Researcher: The target is a type II toxin-antitoxin system VapC family toxin from an Omnitrophica bacterium.

Target sequence: MGIFEMNGYLLDTHIRIWYLYGSDRITEQTKTIMESTSSDCWISPISVREIGVLTMKGKITLESDLRDWVERTLSILPLRIAPLNLEISIRSCEIDLATGDPADHIILATAEVLDLHLITADQALLEQKYVKALF

Starting minibinder: SIEMLRKALEISEKILDILQKKNGDIASKILKILAEIVRELIRITEEAIKVASEEDRKKLEKIAKRLRDLLHATIVRKNKVNGLYLDNFDN

This is the structural model for those sequences.
């Protein structure tokens, strides 16, 4: 019941994939947040790009092209789409994060600028001090 | 009422159980509709929890948990009917 607040949550790429495919790595807290109708859940366009990159590297296999996959998965689990705007882009370059992965910088900046909690299993994102991160 | 929510939950669980063995476009469409129904039941249950007595709240919270588990299982089954499978991603 600790999720009755009207706070927003930004989901990183792995959280969305694990949920959609039934991974037992998803925590009960994360499932409750994603499945509550009072939760305000978001995804960044950079996470969609990350799914595409994972497919190109052979790390995951989608049964359809990326556009069709995105449309189908959003239709069954609707999420808000965060903007990728100038403020987020600038802020992503100012954040001091242990990883050099540009997607992580953008995801973190998105959560900070939009005042969202971050749901992630990535240790670097869990350890940073810019936003509340949980898993 | 709580008993109506419990009955709706049980019917929805039976529908998913039947669909565990069905494939194809019709099954996929029914699974989408089931997910929408379960999401609405979650909404109704969450609203009822806000105004419930402590005794009723405990019952409703158990129903809400089962509904959330059902929503997740329904979504996963629909993805499997669509042929989406990421076995190696978990390891």
């Amino acid at each position: 019941m600790g999720i009755f607040e009207m706070n927003g949550y930004l989901l990183d790429t792995h959280i969305r994939i694990w949920y959609l495919y039934g991974s037992d790595r998803i925590t009960e807290q994360t499932k409750t947040i994603m499945e509550s109708t009072s939760s305000d859940c978001w995804i960044s366009p950079i996470s969609v790009r990350e799914i595409g990159v994972l497919t190109m590297k052979g790390k995951i296999t989608l049964e359809s092209d990326l556009r069709d996959w995105v449309e189908r998965t959003l239709s069954i689990l609707p999420l808000r789409i965060a903007p990728l705007n100038l403020e987020i882009s600038i802020r992503s370059c100012e954040i001091d994060l242990a990883t050099g992965d540009p997607a992580d910088h953008i995801i973190l900046a998105t959560a900070e600028v939009l005042d969202l909690h971050l749901i992630t299993a990535d240790q670097a994102l869990l350890e940073q001090k810019y936003v509340k991160a949980l898993f | 009422s709580i008993e109506m929510l419990r009955k709706a939950l049980e019917i929805s669980e039976k529908i998913l159980d039947i669909l565990q063995k069905k494939n194809g476009d019709i099954a996929s469409k029914i699974l989408k509709i089931l997910a929408e129904i379960v999401r609405e039941l979650i909404r109704i249950t969450e609203e009822a929890i806000k105004v419930a007595s402590e005794e009723d709240r405990k019952k409703l919270e158990k129903i809400a948990k089962r509904l959330r588990d059902l929503l997740h299982a329904t979504i996963v089954r629909k993805n499997k009917v669509n042929g989406l499978y990421l076995d190696n991603f978990d390891n």

Modeller: All structures and binding outcomes here are predictions from modelled interfaces, not measurements.

Researcher: What happens with F to Q at position 89, in a binder loop?

Modeller: Predicted binding is about the same. F89 lies against target H14, I17, W18, L54 and I60, whereas glutamine finds no steady partner, and binder L84 also loses target L62. The contacts don't explain why giving up this mostly hydrophobic patch costs so little. The starting design remains our template.

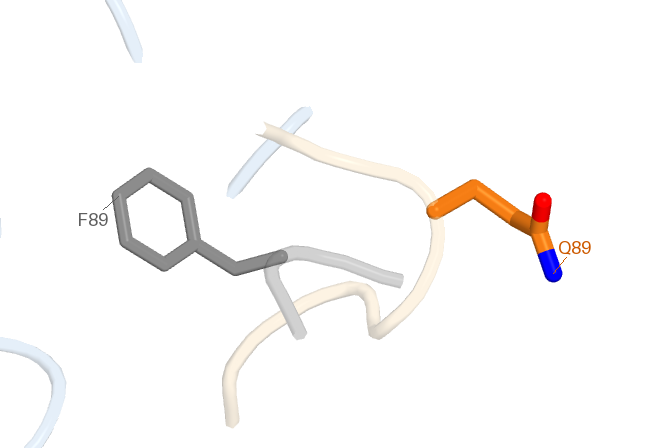
F to Q at binder position 89, with the old binder overlaid on the new pose and no target residue close enough to draw; close-ups show old side chains gray, new ones orange and target residues blue. Here and below, any dashes link polar atoms that lie close in one sampled model; some don't hold up in repeat predictions, and the text doesn't count them.

Researcher: How about R to A at position 68, L to F at 84 and D to Q at 90?

Modeller: That mutant ranks far lower. In the template, R68 on helix 3 rests against target T32 and E35. In the loop, L84 meets target Y21, L62, E63 and W69, while D90 hydrogen-bonds to target S23. The mutant cannot be placed reliably, so its contacts are unknown and no single mutation can be blamed.

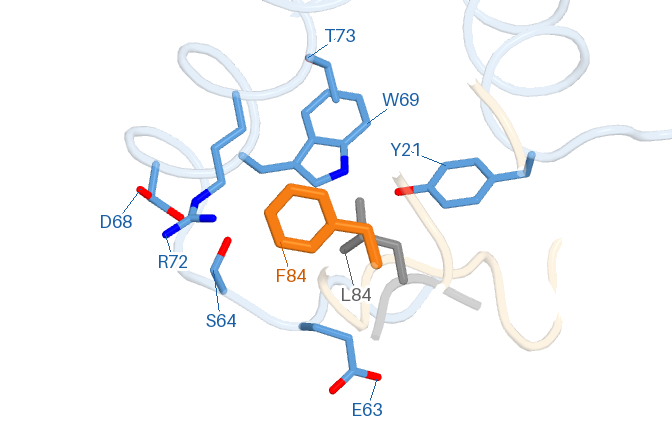
L to F at binder position 84, with target Y21, E63, W69 and R72.

Researcher: And Y to L at position 85?

Modeller: It scores level with the template, which stays. This loop tyrosine only grazes target Y21 and T61, and leucine just brushes T61. The ring probably has little to contribute in this pose.

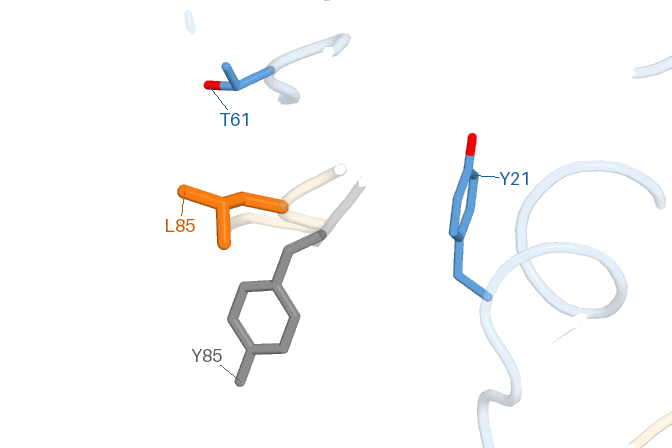
Y to L at binder position 85, with target Y21 and T61.

Researcher: What about R to Q at position 43, L to R at 71 and I to E at 75?

Modeller: Predicted binding is much weaker, and the pose is uncertain. R43 on binder helix 2 normally touches target T37. On helix 3, L71 leans on target E35, and I75 on target Y19 and I76. A charge against those last hydrophobic side chains could be costly, but the mutations aren't tested separately.

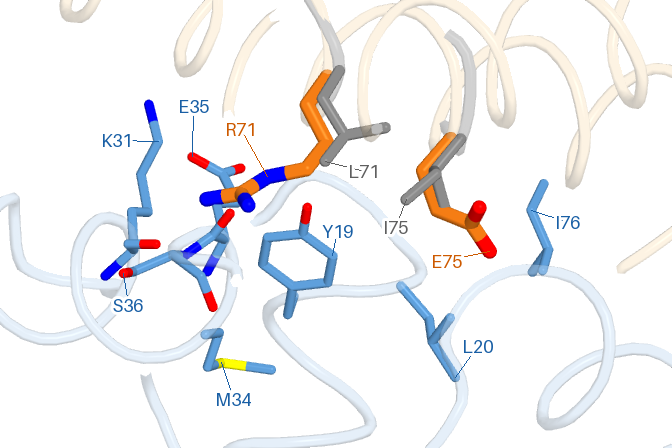
I to E at binder position 75 and L to R at 71, overlaid on the earlier pose, with target Y19, E35 and I76.

Researcher: Next is K to Y at position 65, L to F at 84 and Y to F at 85.

Modeller: This one scores below the template. Tyrosine cannot keep the salt bridge from K65, on binder helix 3, to target E28, and the loop gets a bulkier residue at 84 and loses a hydroxyl at 85. F84 also appears in an earlier lower-ranked mutant, but again it has company, and there is no dependable pose to show the cause.

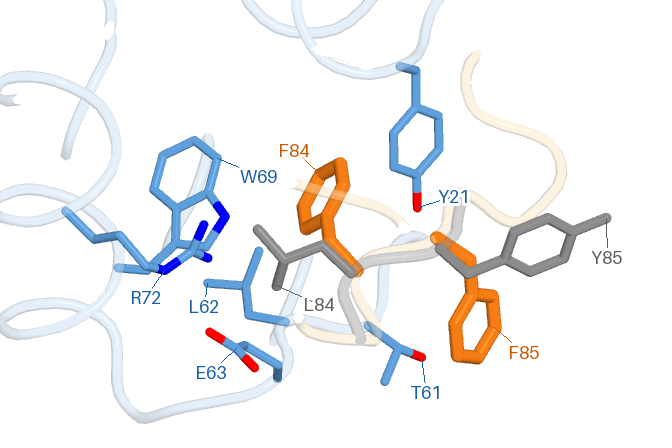
L to F at binder position 84 and Y to F at 85, with target Y21, T61, E63 and W69.

Researcher: Take R to M at position 39, E to K at 46 and D to F at 90.

Modeller: Together they are expected to reduce affinity sharply. On binder helix 2, R39 hydrogen-bonds to the backbone of target I76 and touches target P78, while E46 hydrogen-bonds to target S36 and T37. Methionine lacks arginine's donors, lysine reverses the charge, and phenylalanine cannot make D90's hydrogen bond. Losing these polar links is a plausible cause, though the mutant's placement is unresolved.

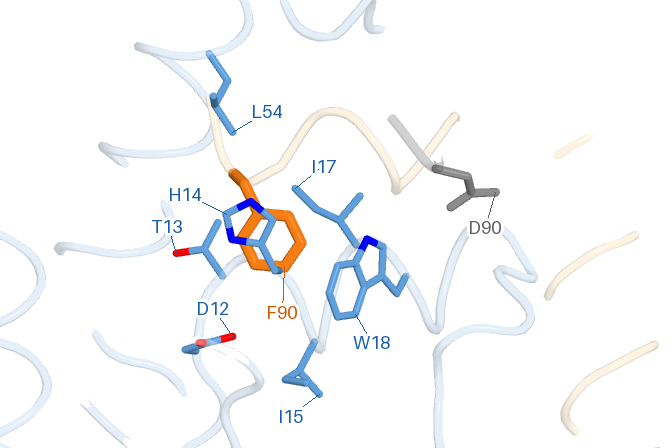
D to F at binder position 90, overlaid on the earlier pose, with target H14, I17, W18 and L54.

Researcher: What do R to Y at position 68, F to M at 89 and D to I at 90 give?

Modeller: The mutant is predicted to bind far worse, with no trustworthy pose. It removes the arginine beside target E35, the ring on the hydrophobic patch and the aspartate that bonds to target S23. Since glutamine is tolerated at 89, I suspect the other two mutations more, but that is an inference.

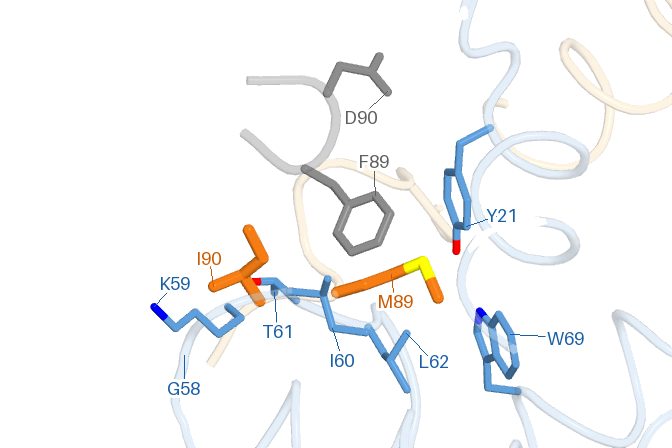
F to M at binder position 89 and D to I at 90, overlaid on the earlier pose, with target Y21, K59, I60 and T61.

Researcher: And K to L at position 32, R to K at 43 and I to M at 75?

Modeller: It ranks lower. K32 on binder helix 2 only skims target S75, and the other two swaps keep the charge beside target T37 and the hydrophobicity beside target Y19 and I76. Side-chain shape may matter, but the pose is too uncertain to tell.

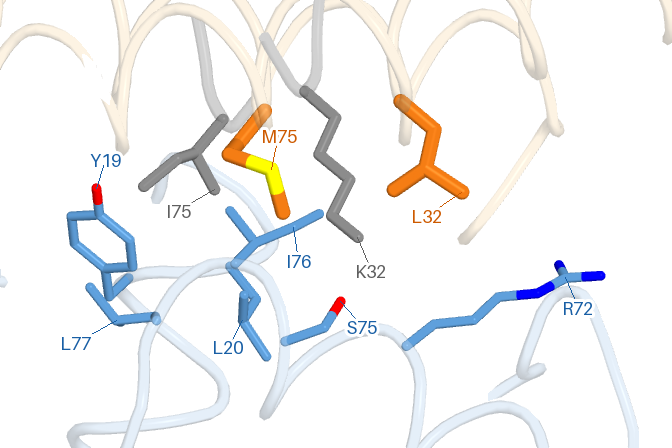
I to M at binder position 75 and K to L at 32, with target Y19, S75 and I76.

Researcher: What does L to Y at position 84 do alone?

Modeller: The ranking hardly moves, so the template stays. Tyrosine keeps target Y21, E63 and W69, and trades L62 for contact and a hydrogen bond with target R72. Binder K32 also settles against target S75. Evidently a ring can fit at 84, so bulk alone is a poor explanation for the F84 mutants.

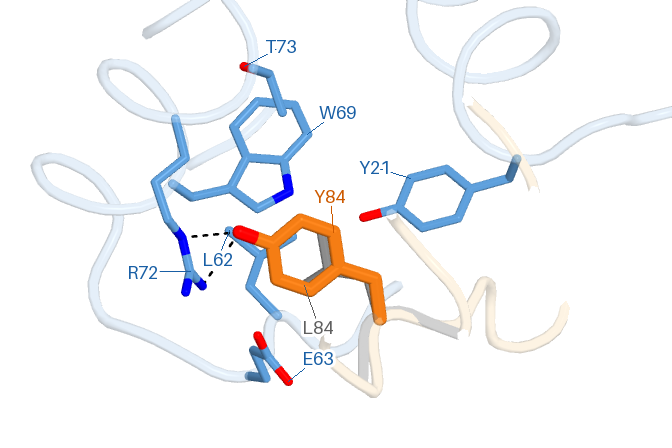
L to Y at binder position 84, with target Y21, E63, W69 and R72.

Researcher: How does L to M at position 86 fare?

Modeller: No real change in affinity is expected. This loop leucine touches target Y21 and I60, while methionine keeps only Y21. Another flexible hydrophobic side chain seems an adequate substitute, though not one we carry forward.

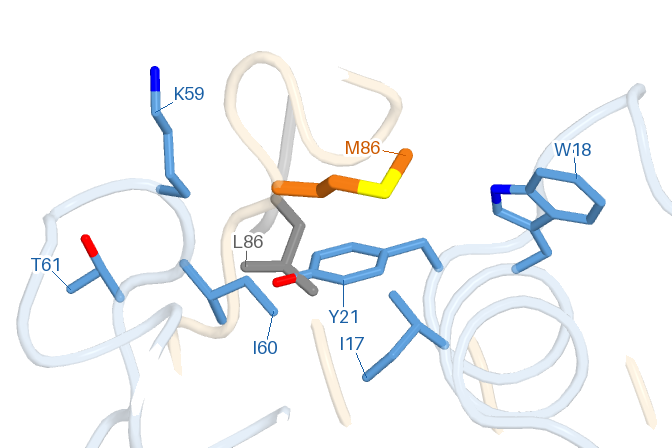
L to M at binder position 86, with target Y21 and I60.

Researcher: And F to V at position 89?

Modeller: It ranks alongside the template. Of the ring's target partners, the smaller valine reaches only I17. As with glutamine, the result suggests that covering this patch is not essential.

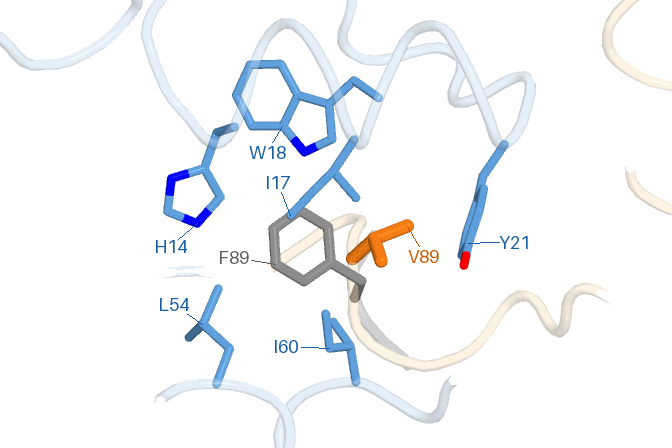
F to V at binder position 89, with target H14, I17, W18, L54 and I60.

Researcher: What about K to F at position 78, on helix 3?

Modeller: Predicted binding is much stronger, and this mutant becomes the template. Both side chains lie against target I76, but an uncharged ring probably covers that hydrophobic residue better than lysine does. The surroundings shift too: binder K32 now meets target S75 and I76, and binder N82 hydrogen-bonds to target R72. Meanwhile binder V76 loses target G22, and binder L84 loses target Y21 and L62.

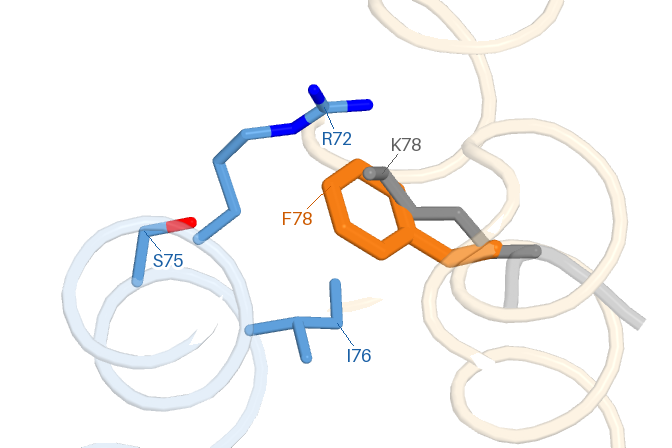
K to F at binder position 78, with target R72, S75 and I76.

Researcher: With F78 in place, what does Y to K at position 85 do?

Modeller: It scores about the same, so Y85 stays. The tyrosine now rests on target Y21, whereas lysine lies against target E63. Opposite charges may compensate for the lost ring contact, or this position may simply matter little.

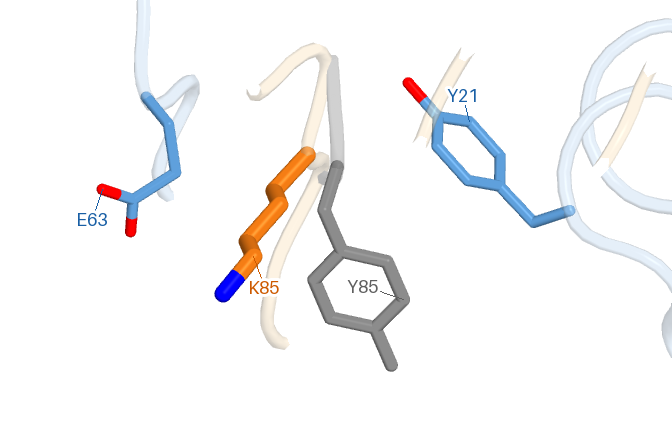
Y to K at binder position 85, with target Y21 and E63.

Researcher: Consider K to D at position 32, N to V at 79 and N to G at 88.

Modeller: This set is expected to enhance affinity, and all three mutations enter the template. On helix 3, V79 swaps asparagine's hydrogen bond to the backbone of target L20 for nonpolar contact with target L20 and Y21. D32 draws back from target S75 and I76, and loop position 88 only grazes target K59 and I60 either way. Binder R39 regains target P78, and binder D87 no longer sits near the like charge of target E63. Better hydrophobic contact and less repulsion could both help, but the credit belongs to the set.

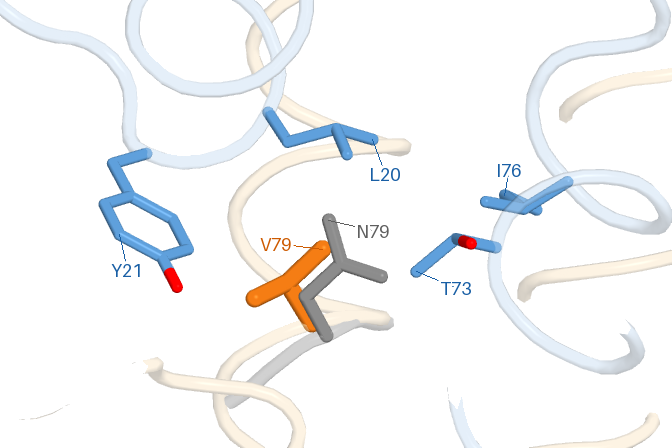
N to V at binder position 79, with target L20, Y21, T73 and I76.

Researcher: What follows from E to H at position 46?

Modeller: The mutant is predicted to bind worse. Glutamate hydrogen-bonds to target S36 and T37, including the T37 backbone, while histidine merely touches S36. A carboxylate on a flexible arm can accept several hydrogen bonds at once, which probably suits this target loop better than a ring.

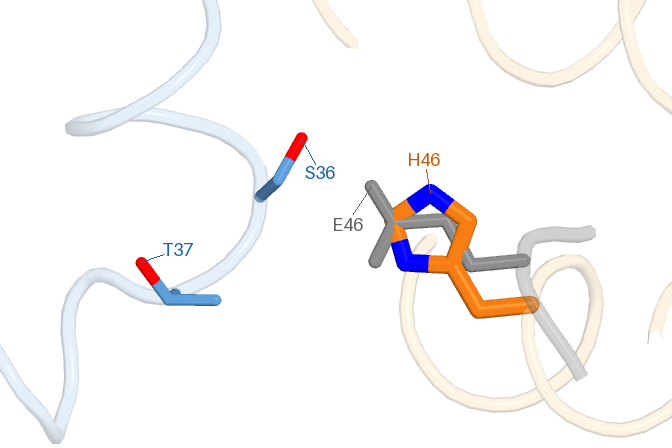
E to H at binder position 46, with target S36 and T37.

Researcher: And I to L at position 26, on helix 2?

Modeller: Predicted binding is essentially unchanged. Neither side chain makes lasting contact with the target, so this conservative swap has little to act on. We keep I26.

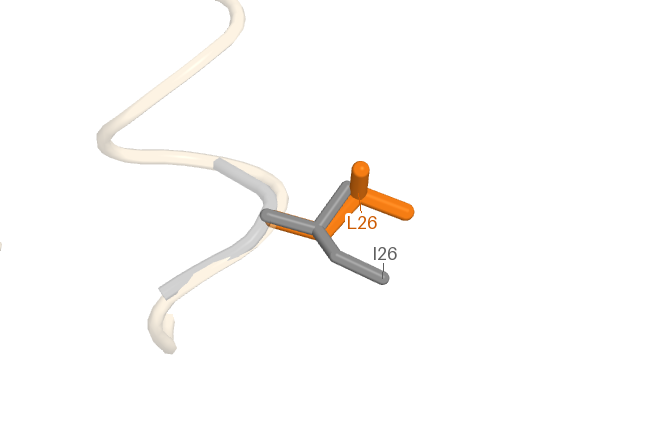
I to L at binder position 26, with no target residue close enough to draw.

Researcher: How about E to I at position 46, I to Y at 75 and F to D at 89?

Modeller: It scores far below the template and has no reliable placement. Isoleucine cannot make E46's hydrogen bonds, a loss consistent with the histidine result. Tyrosine may also crowd target Y19 and I76, and aspartate puts a charge where F89 meets a mostly hydrophobic patch. Their shares can't be separated.

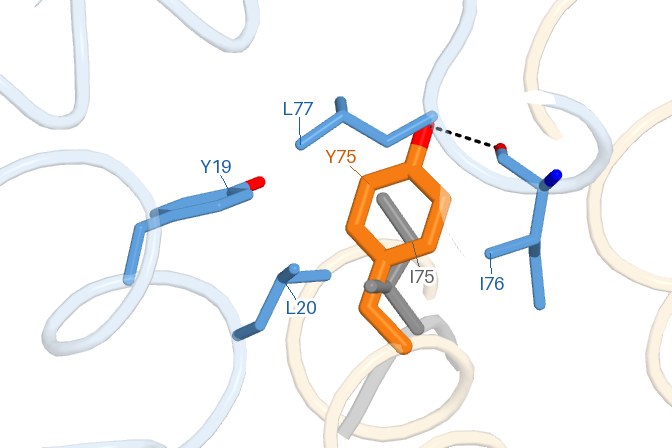
I to Y at binder position 75, with target Y19, L20 and I76.

Researcher: What about V to I at position 79, Y to F at 85 and F to Y at 89?

Modeller: The mutant ranks about even, so the template stands. I79 keeps target L20 and Y21, and F85 keeps target Y21. Y89 retains target H14, I17, L54 and I60, reaches I51 and adds a hydrogen bond to H14. Those extras bring no evident gain, in keeping with the tolerance seen at 89.

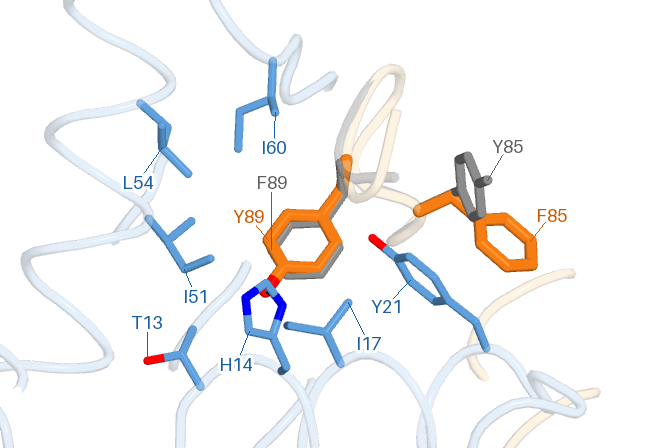
F to Y at binder position 89 and Y to F at 85, with target H14, I17, Y21 and I51.

Researcher: Which design is best overall?

Modeller: The one with K to F at position 78, K to D at 32, N to V at 79 and N to G at 88. It ranks far higher than the start, with a confidently predicted interface.

Final minibinder: SIEMLRKALEISEKILDILQKKNGDIASKILDILAEIVRELIRITEEAIKVASEEDRKKLEKIAKRLRDLLHATIVRFVKVNGLYLDGFDN

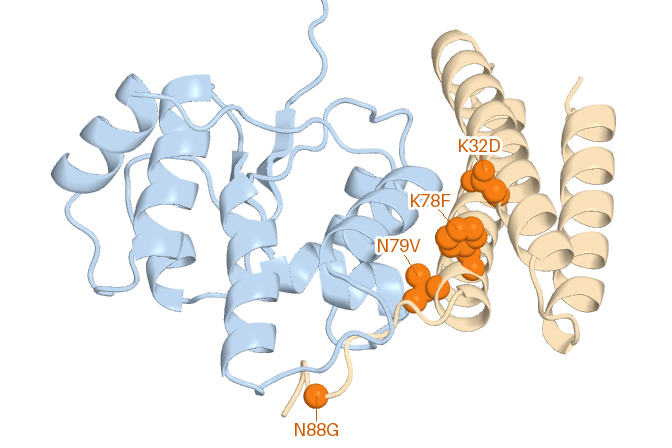
The final complex, with the target pale blue, the binder pale orange and side chains that differ from the start as orange spheres.

Researcher: So what does this target want from a binder?

Modeller: The predictions favor a hydrophobic face on helix 3 against target Y19, L20, Y21 and I76. The clearest evidence is for phenylalanine at binder position 78. Valine or isoleucine fits at 79, though each is tested only with other mutations. On helix 2, the predictions favor glutamate at 46 to hydrogen-bond with target S36 and T37.

The final model also has hydrogen bonds from binder R39 and H72 to the target backbone and from binder N82 to target R72, plus salt bridges from binder D69 to target K31 and binder D90 to target R25. In the binder loop, L84 and L86 make hydrophobic contact around target W69, while 85 and 89 accept varied side chains.

Avoid giving up the carboxylate at 46 or returning to lysine at 78. Be cautious about replacing binder R39, R43, K65, R68, L71, I75 or D90: every mutant that does so ranks lower, although none isolates the cause.